# Designing a minibinder for a RelE/ParE family toxin

The target is a type II toxin-antitoxin system RelE/ParE family toxin from unclassified Candidatus Bathyarchaeota.

Target sequence: MNRKYRIEFTPRFRRRFKALSRDVQVRILRKVKLLQDDPYLGKPLRGEWRGIYSLRIGNFRVLYQLKDDCVFLLTVAHRKRIYQRQS

Starting binder sequence: SEKYKKLKKKIIKLIYKHYPHANLNGIEEEVKKILKTEEEYEDAFEILDKIKKKYEKKYKKSKGKEKEKYQKLIFLVQIIITVVQIAYEEFLN

Modelled complex:
Amino acid sequence: MNRKYRIEFTPRFRRRFKALSRDVQVRILRKVKLLQDDPYLGKPLRGEWRGIYSLRIGNFRVLYQLKDDCVFLLTVAHRKRIYQRQS
Amino acid sequence: SEKYKKLKKKIIKLIYKHYPHANLNGIEEEVKKILKTEEEYEDAFEILDKIKKKYEKKYKKSKGKEKEKYQKLIFLVQIIITVVQIAYEEFLN
């Protein structure tokens, strides 16, 4: 039988998701649903972000982490903001 | 109307069945079972918007654990609205 992963919304993700337009929220949730069947759909990150995946939704990125049978949505933001500015 | 009242009761039941979590598959399946007509989808948006506003008012007046409860309920309703929108777009196609 196909294994389904649970989606968990962290406090930071909830705050940022709430601030997005309805159209962007729809596009994000459509793609996030796919993680329930294939949690490796996002790109694995390296370096200080090791263990975190990045899911692309147009110009937006959802960062998430896998633990057991759960996908923890860590944050969402425009691609220019998601990885913090370099000083 | 009696249809509207029955729909509102089903929506409130859906909210409290999932609280404090937002199970996307479970929500989507129930939304598609509850909403069968364009009128029901339109009524659902209205009902969900009114419920969200009610929870937002309670959130502002509350403190401590009660405030956390309404914060989670507001987010859950927001997810349900978004899922209803996704399902409605599929219904129209």

All structures and binding effects here are predictions from modelled interfaces, not measurements.

## Helix 4 and the target's basic side chains

Problem: What does Q78E do in the binder's helix 4?

Solution: It is predicted to destabilize the complex, so the starting design remains the reference, the best design so far. Binder Q78 rests against target K18. Glutamate might seem a natural partner for lysine, but the candidate has no reliable modelled placement, leaving the loss unexplained.

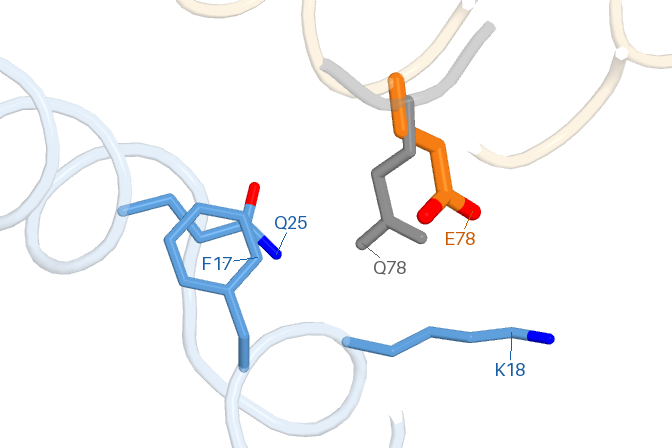
Q78E, with the old side chain in gray, the new one in orange, and target F17, K18 and Q25 in blue. Here and below, any dashes link polar atoms that lie close in one sampled model; the description keeps to bonds found in a majority of the models.

Problem: How does F75D, a turn earlier in that helix, fare?

Solution: It scores above the reference and is carried forward. Binder F75 lies against target F9, R14 and F17, whereas D75 meets R14 and R15, arginines that probably suit its negative charge. The binder's loop also gains backbone hydrogen bonds, from P20 to target R14 and from A22 to target F9, although some packing is lost elsewhere. Removing the bulky ring may let the loop settle against the target's strand.

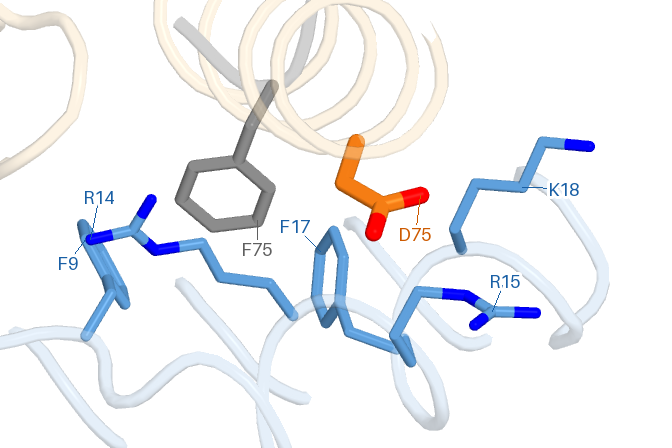
F75D among target F9, R14, R15, F17 and K18.

## Helices 2 and 4 along the target's strand and helices

Problem: What follows from pairing L24F in helix 2 with E89W in helix 4?

Solution: The pair is predicted to be very damaging and is dropped. Binder L24 shares a backbone hydrogen bond with target I7 and nestles against I7, F9 and K33, while binder E89 forms a salt bridge with target R30. The candidate cannot be placed with confidence. Crowding at 24 and lost charge at 89 are both plausible causes.

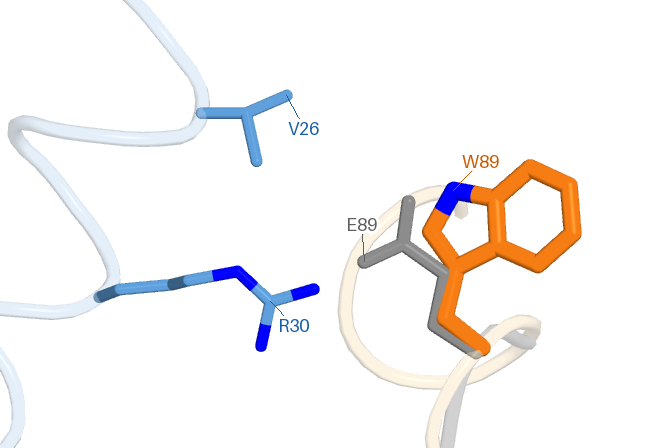
E89W near target V26 and R30, with the variant laid onto the earlier design's pose.

Problem: How do N25D in helix 2 and D75H in helix 4 compare with the reference?

Solution: Together they score far below it, and neither is kept. Binder N25 hydrogen-bonds to the backbone of target Y5 and I7, and binder D75 sits by target R14 and R15. The new contacts are uncertain, but aspartate lacks asparagine's hydrogen-bond donor and histidine removes a negative charge, so either could be costly.

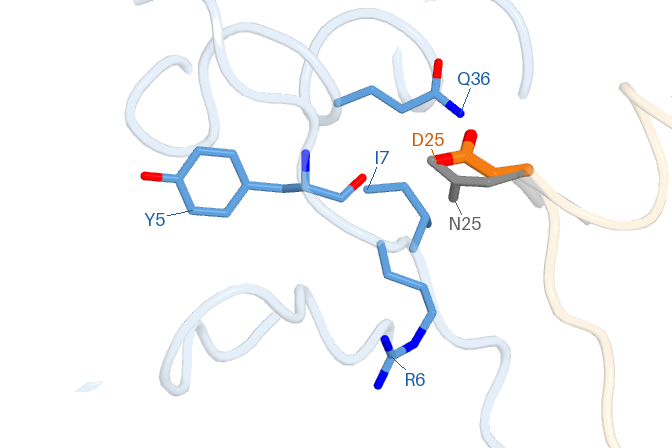
N25D overlaid on the earlier design's pose, beside target Y5, R6, I7 and Q36.

Problem: What is the effect of Q85M, late in helix 4?

Solution: It is expected to hurt badly, and the reference stands. Binder Q85 touches target V26, seemingly a suitable neighbor for methionine, yet no dependable bound arrangement emerges. The old contact does not explain so large a loss.

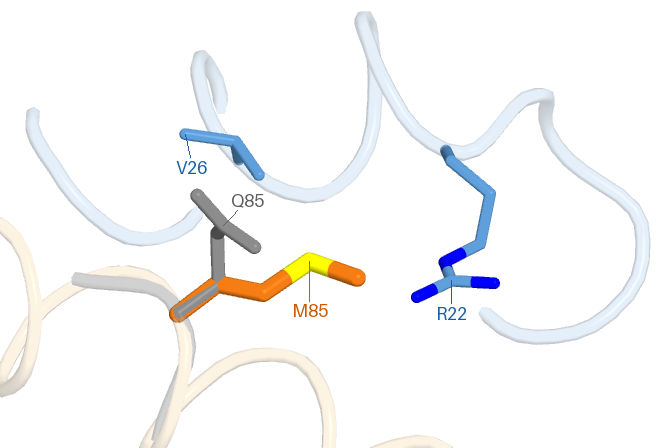
Q85M overlaid on the earlier design's pose, near target R22 and V26.

Problem: What happens when helix 4 takes both I74W and I79V?

Solution: The combination is computed to be highly unfavorable and is set aside. Binder I74 leans on target K18, and binder I79 fits against target F9, R14 and F17. Where the candidate sits is unclear. Tryptophan may be too bulky, or valine too short to fill the space beside the aromatic rings.

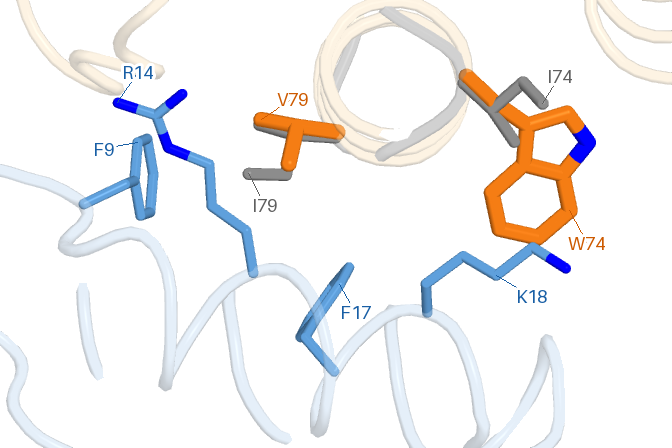
I79V and I74W laid onto the earlier design's pose, with target F9, R14, F17 and K18.

## The loop, helix 3 and the interface rim

Problem: What comes of N23I in the loop together with F45L in helix 3?

Solution: The pair is predicted to stabilize the complex greatly, giving a new reference. Binder N23 contacts target R6 and E8, while I23 keeps only E8. Neither side chain at 45 steadily touches the target. Binder A22 gains packing with target F9 and R14, and binder V83 with target L29, although binder Q85 leaves target V26. The binder may be seating itself differently, but neither replacement can be credited alone.

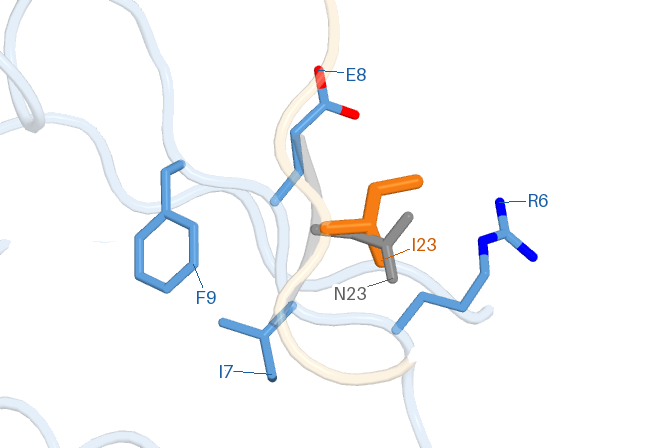
N23I alongside target R6, I7, E8 and F9.

Problem: How does the binder respond to D49E in helix 3 plus K72D in helix 4?

Solution: The change is expected to help, and both replacements join the reference. Binder E49 preserves the salt bridge that D49 makes with target R22. Binder K72 has no lasting target contact, but D72 forms a salt bridge with target R15. Reversing the charge beside this basic patch is a plausible benefit, though it is not tested separately.

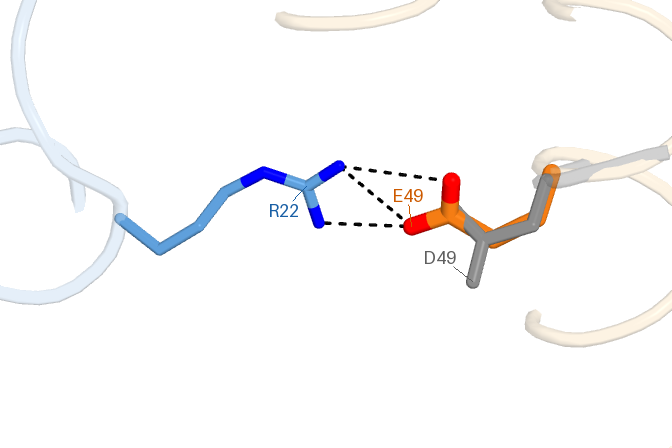
D49E next to target R22.

Problem: What if the loop replacement A22K accompanies Q78E?

Solution: This candidate scores far below the reference and is discarded. Binder A22 pairs its backbone with target F9 and tucks against F9 and R14. Binder Q78 now touches target K18 and R22 and hydrogen-bonds to Q25. The new arrangement is unresolved. A long, positive lysine may fit poorly beside target R14, but Q78E is already unfavorable alone in the starting design.

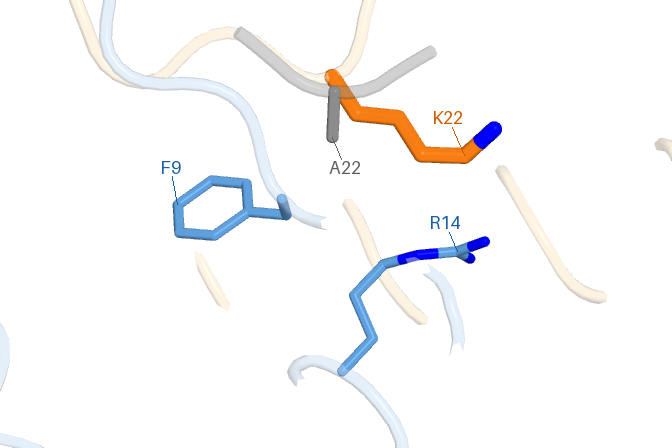
A22K beside target F9 and R14.

## The strand edge and the central hydrophobic patch

Problem: Where do I23N in the loop and L24T in helix 2 leave the design?

Solution: They are predicted to destabilize the complex severely and are not retained. Binder I23 only grazes the target's strand in the current reference, and N23 rests on target E8. Binder T24 keeps the backbone bond to target I7 but loses leucine's packing with I7, F9, K33 and Q36. Binder K32 also approaches the like-charged target K33. The lost packing probably matters, though the reversal at 23 may contribute.

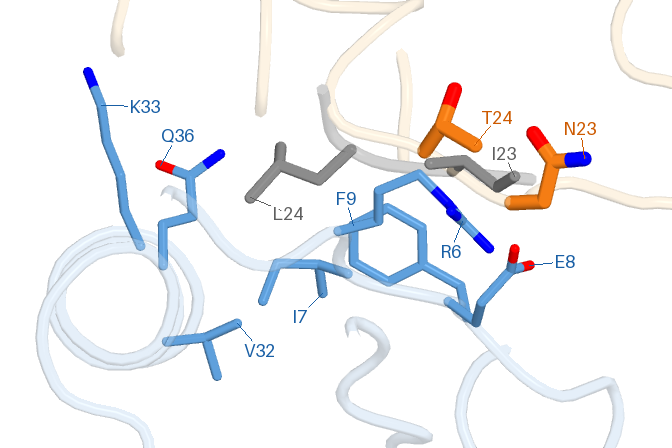
L24T and I23N with target R6, I7, E8, F9, K33 and Q36.

Problem: What do the neighboring replacements Q78K and I79M do in helix 4?

Solution: They are computed to be strongly unfavorable, so the reference holds. Binder M79 keeps isoleucine's partners and also reaches target F13 and L29. Binder K78 still hydrogen-bonds to target Q25 but puts positive charge near target R22, which loses its salt bridge with binder E49. That electrostatic cost may outweigh the wider packing, although methionine could carry its own penalty.

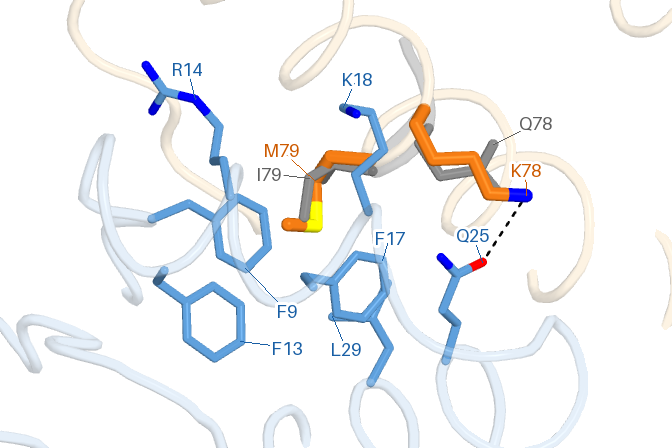
I79M and Q78K amid target F9, F13, F17, K18, Q25 and L29.

Problem: How does L24E fare on its own?

Solution: It is predicted to be highly damaging, and leucine stays. Binder E24 merely brushes target I7, giving up both the backbone bond and leucine's packing. Neighboring binder N25 loses hydrogen bonds to target Y5 and Q36. This isolated replacement suggests that a well-fitting hydrophobic side chain at 24 holds the surrounding polar contacts in place.

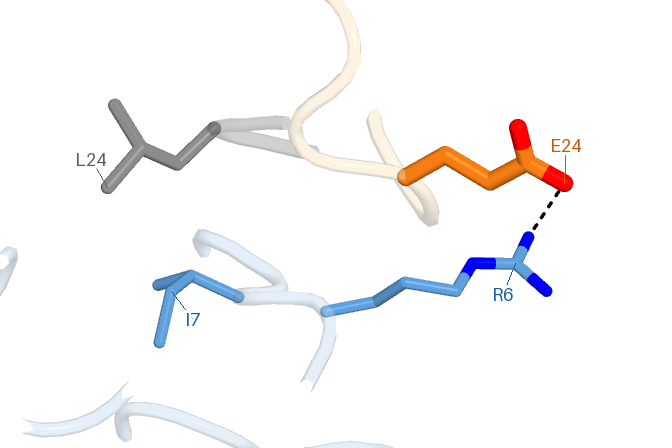
L24E near target R6 and I7, with the old binder laid onto the new pose.

Problem: What does D75F, a return to the starting residue, do now?

Solution: It scores far below the reference, which keeps aspartate. Binder F75 touches target F9 and R14 but forfeits the salt bridge between D75 and target R15. The backbone hydrogen bonds from binder P20 and A22 vanish, and a new salt bridge from binder D72 to target R14 does not compensate. This mirrors F75D, supporting the idea that the ring displaces the loop.

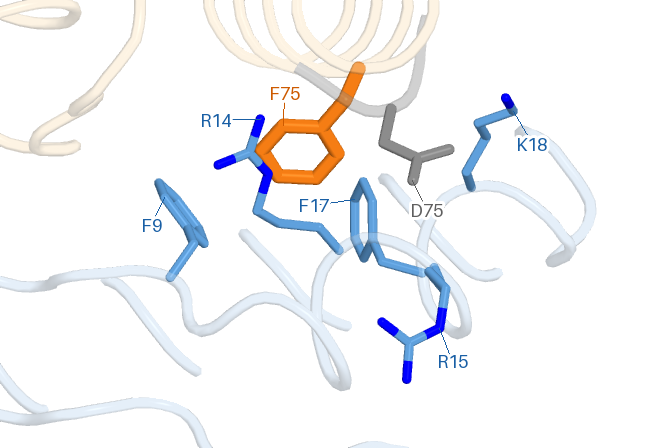
D75F surrounded by target F9, R14, R15, F17 and K18.

Problem: What results from L24N combined with Q71R in helix 4?

Solution: The pair is expected to hurt greatly and is left behind. Binder N24 only skims target I7 and E8, and the backbone bonds from binder positions 22 and 24 to the strand are lost. Where binder Q71 lies against target R15, R71 brings a like charge. Both lost anchoring and repulsion may contribute.

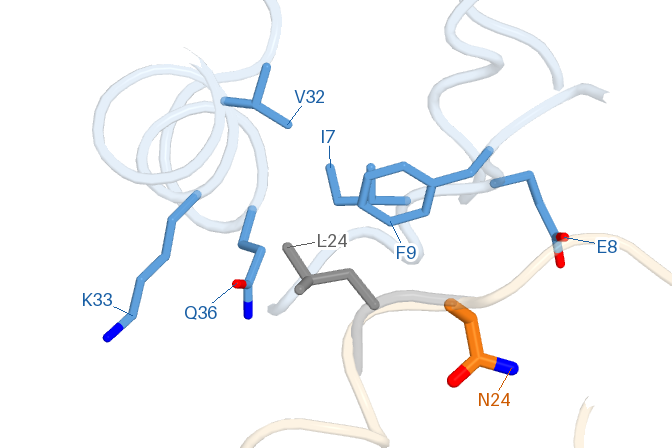
L24N with target I7, E8, F9, V32, K33 and Q36.

Problem: How does T82V in helix 4 affect the complex?

Solution: It is predicted to be tolerated, scoring about level with the reference, which keeps threonine. Both side chains contact target F17, Q25, V26 and L29. Target R22 gains a hydrogen bond from binder Q85 and loses contact with binder Q78. The small, branched shape at 82 seems to matter more than the hydroxyl.

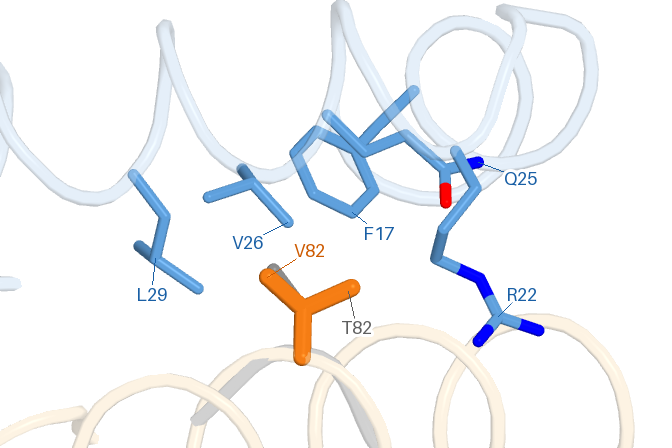
T82V facing target F17, R22, Q25, V26 and L29.

Problem: What is the outcome of L24Q together with D75G?

Solution: The candidate scores below the reference and is not adopted. Binder Q24 retains the backbone bond to target I7 and packing with I7 and F9, but no longer reaches K33 or Q36. Binder G75 loses the salt bridge to target R15, and binder E90 loses its bridge to target K33. The surviving strand contacts may explain why this loss is milder than with L24E.

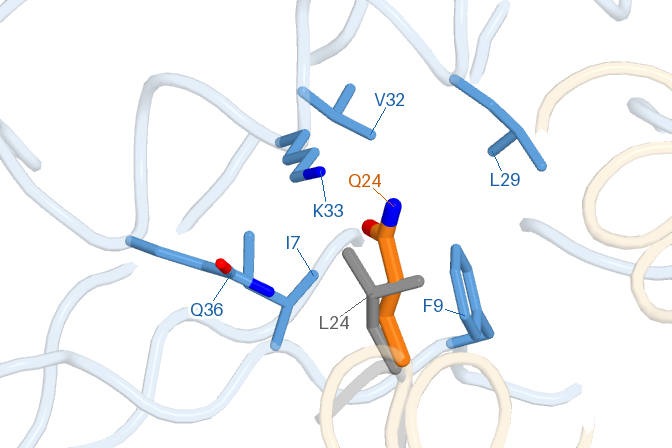
L24Q among target I7, F9, L29, V32, K33 and Q36.

## The interface as a whole

The best design carries N23I, F45L, D49E, K72D and F75D. It scores far above the start, and its interface is predicted with confidence.

Final binder sequence: SEKYKKLKKKIIKLIYKHYPHAILNGIEEEVKKILKTEEEYEDALEILEKIKKKYEKKYKKSKGKEKEKYQDLIDLVQIIITVVQIAYEEFLN

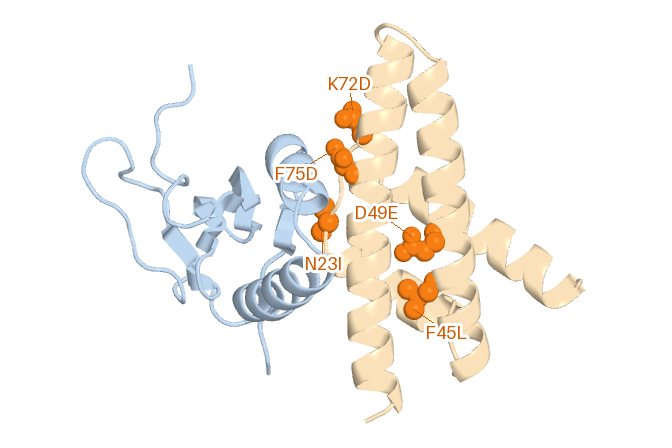
The whole final complex, with the target pale blue, the binder pale orange, and side chains that differ from the start as orange spheres.

The predictions favor a binder that pairs its backbone with the target's strand at I7 and F9, using a small A22, a hydrophobic L24 and a hydrogen-bonding N25. Binder I23 and L45 are favored as a pair. Along helix 4, binder I79, V83 and I86, with threonine or valine at 82, cover target F9, F17, V26 and L29. Neutral glutamine is preferred at 78 and 85.

Around that center, the predictions favor acidic side chains facing the target's basic ones: binder E49 for target R22, D72 and D75 for R15, E89 for R30, and E28 and E90 for K33. They argue against glutamate at binder positions 24 or 78, phenylalanine at 75 and methionine at 85. With less certainty, because the replacements come in pairs, they also disfavor positive charge at 22, 71 or 78, neutral polar residues at 24, and large aromatic rings at 24, 74 or 89.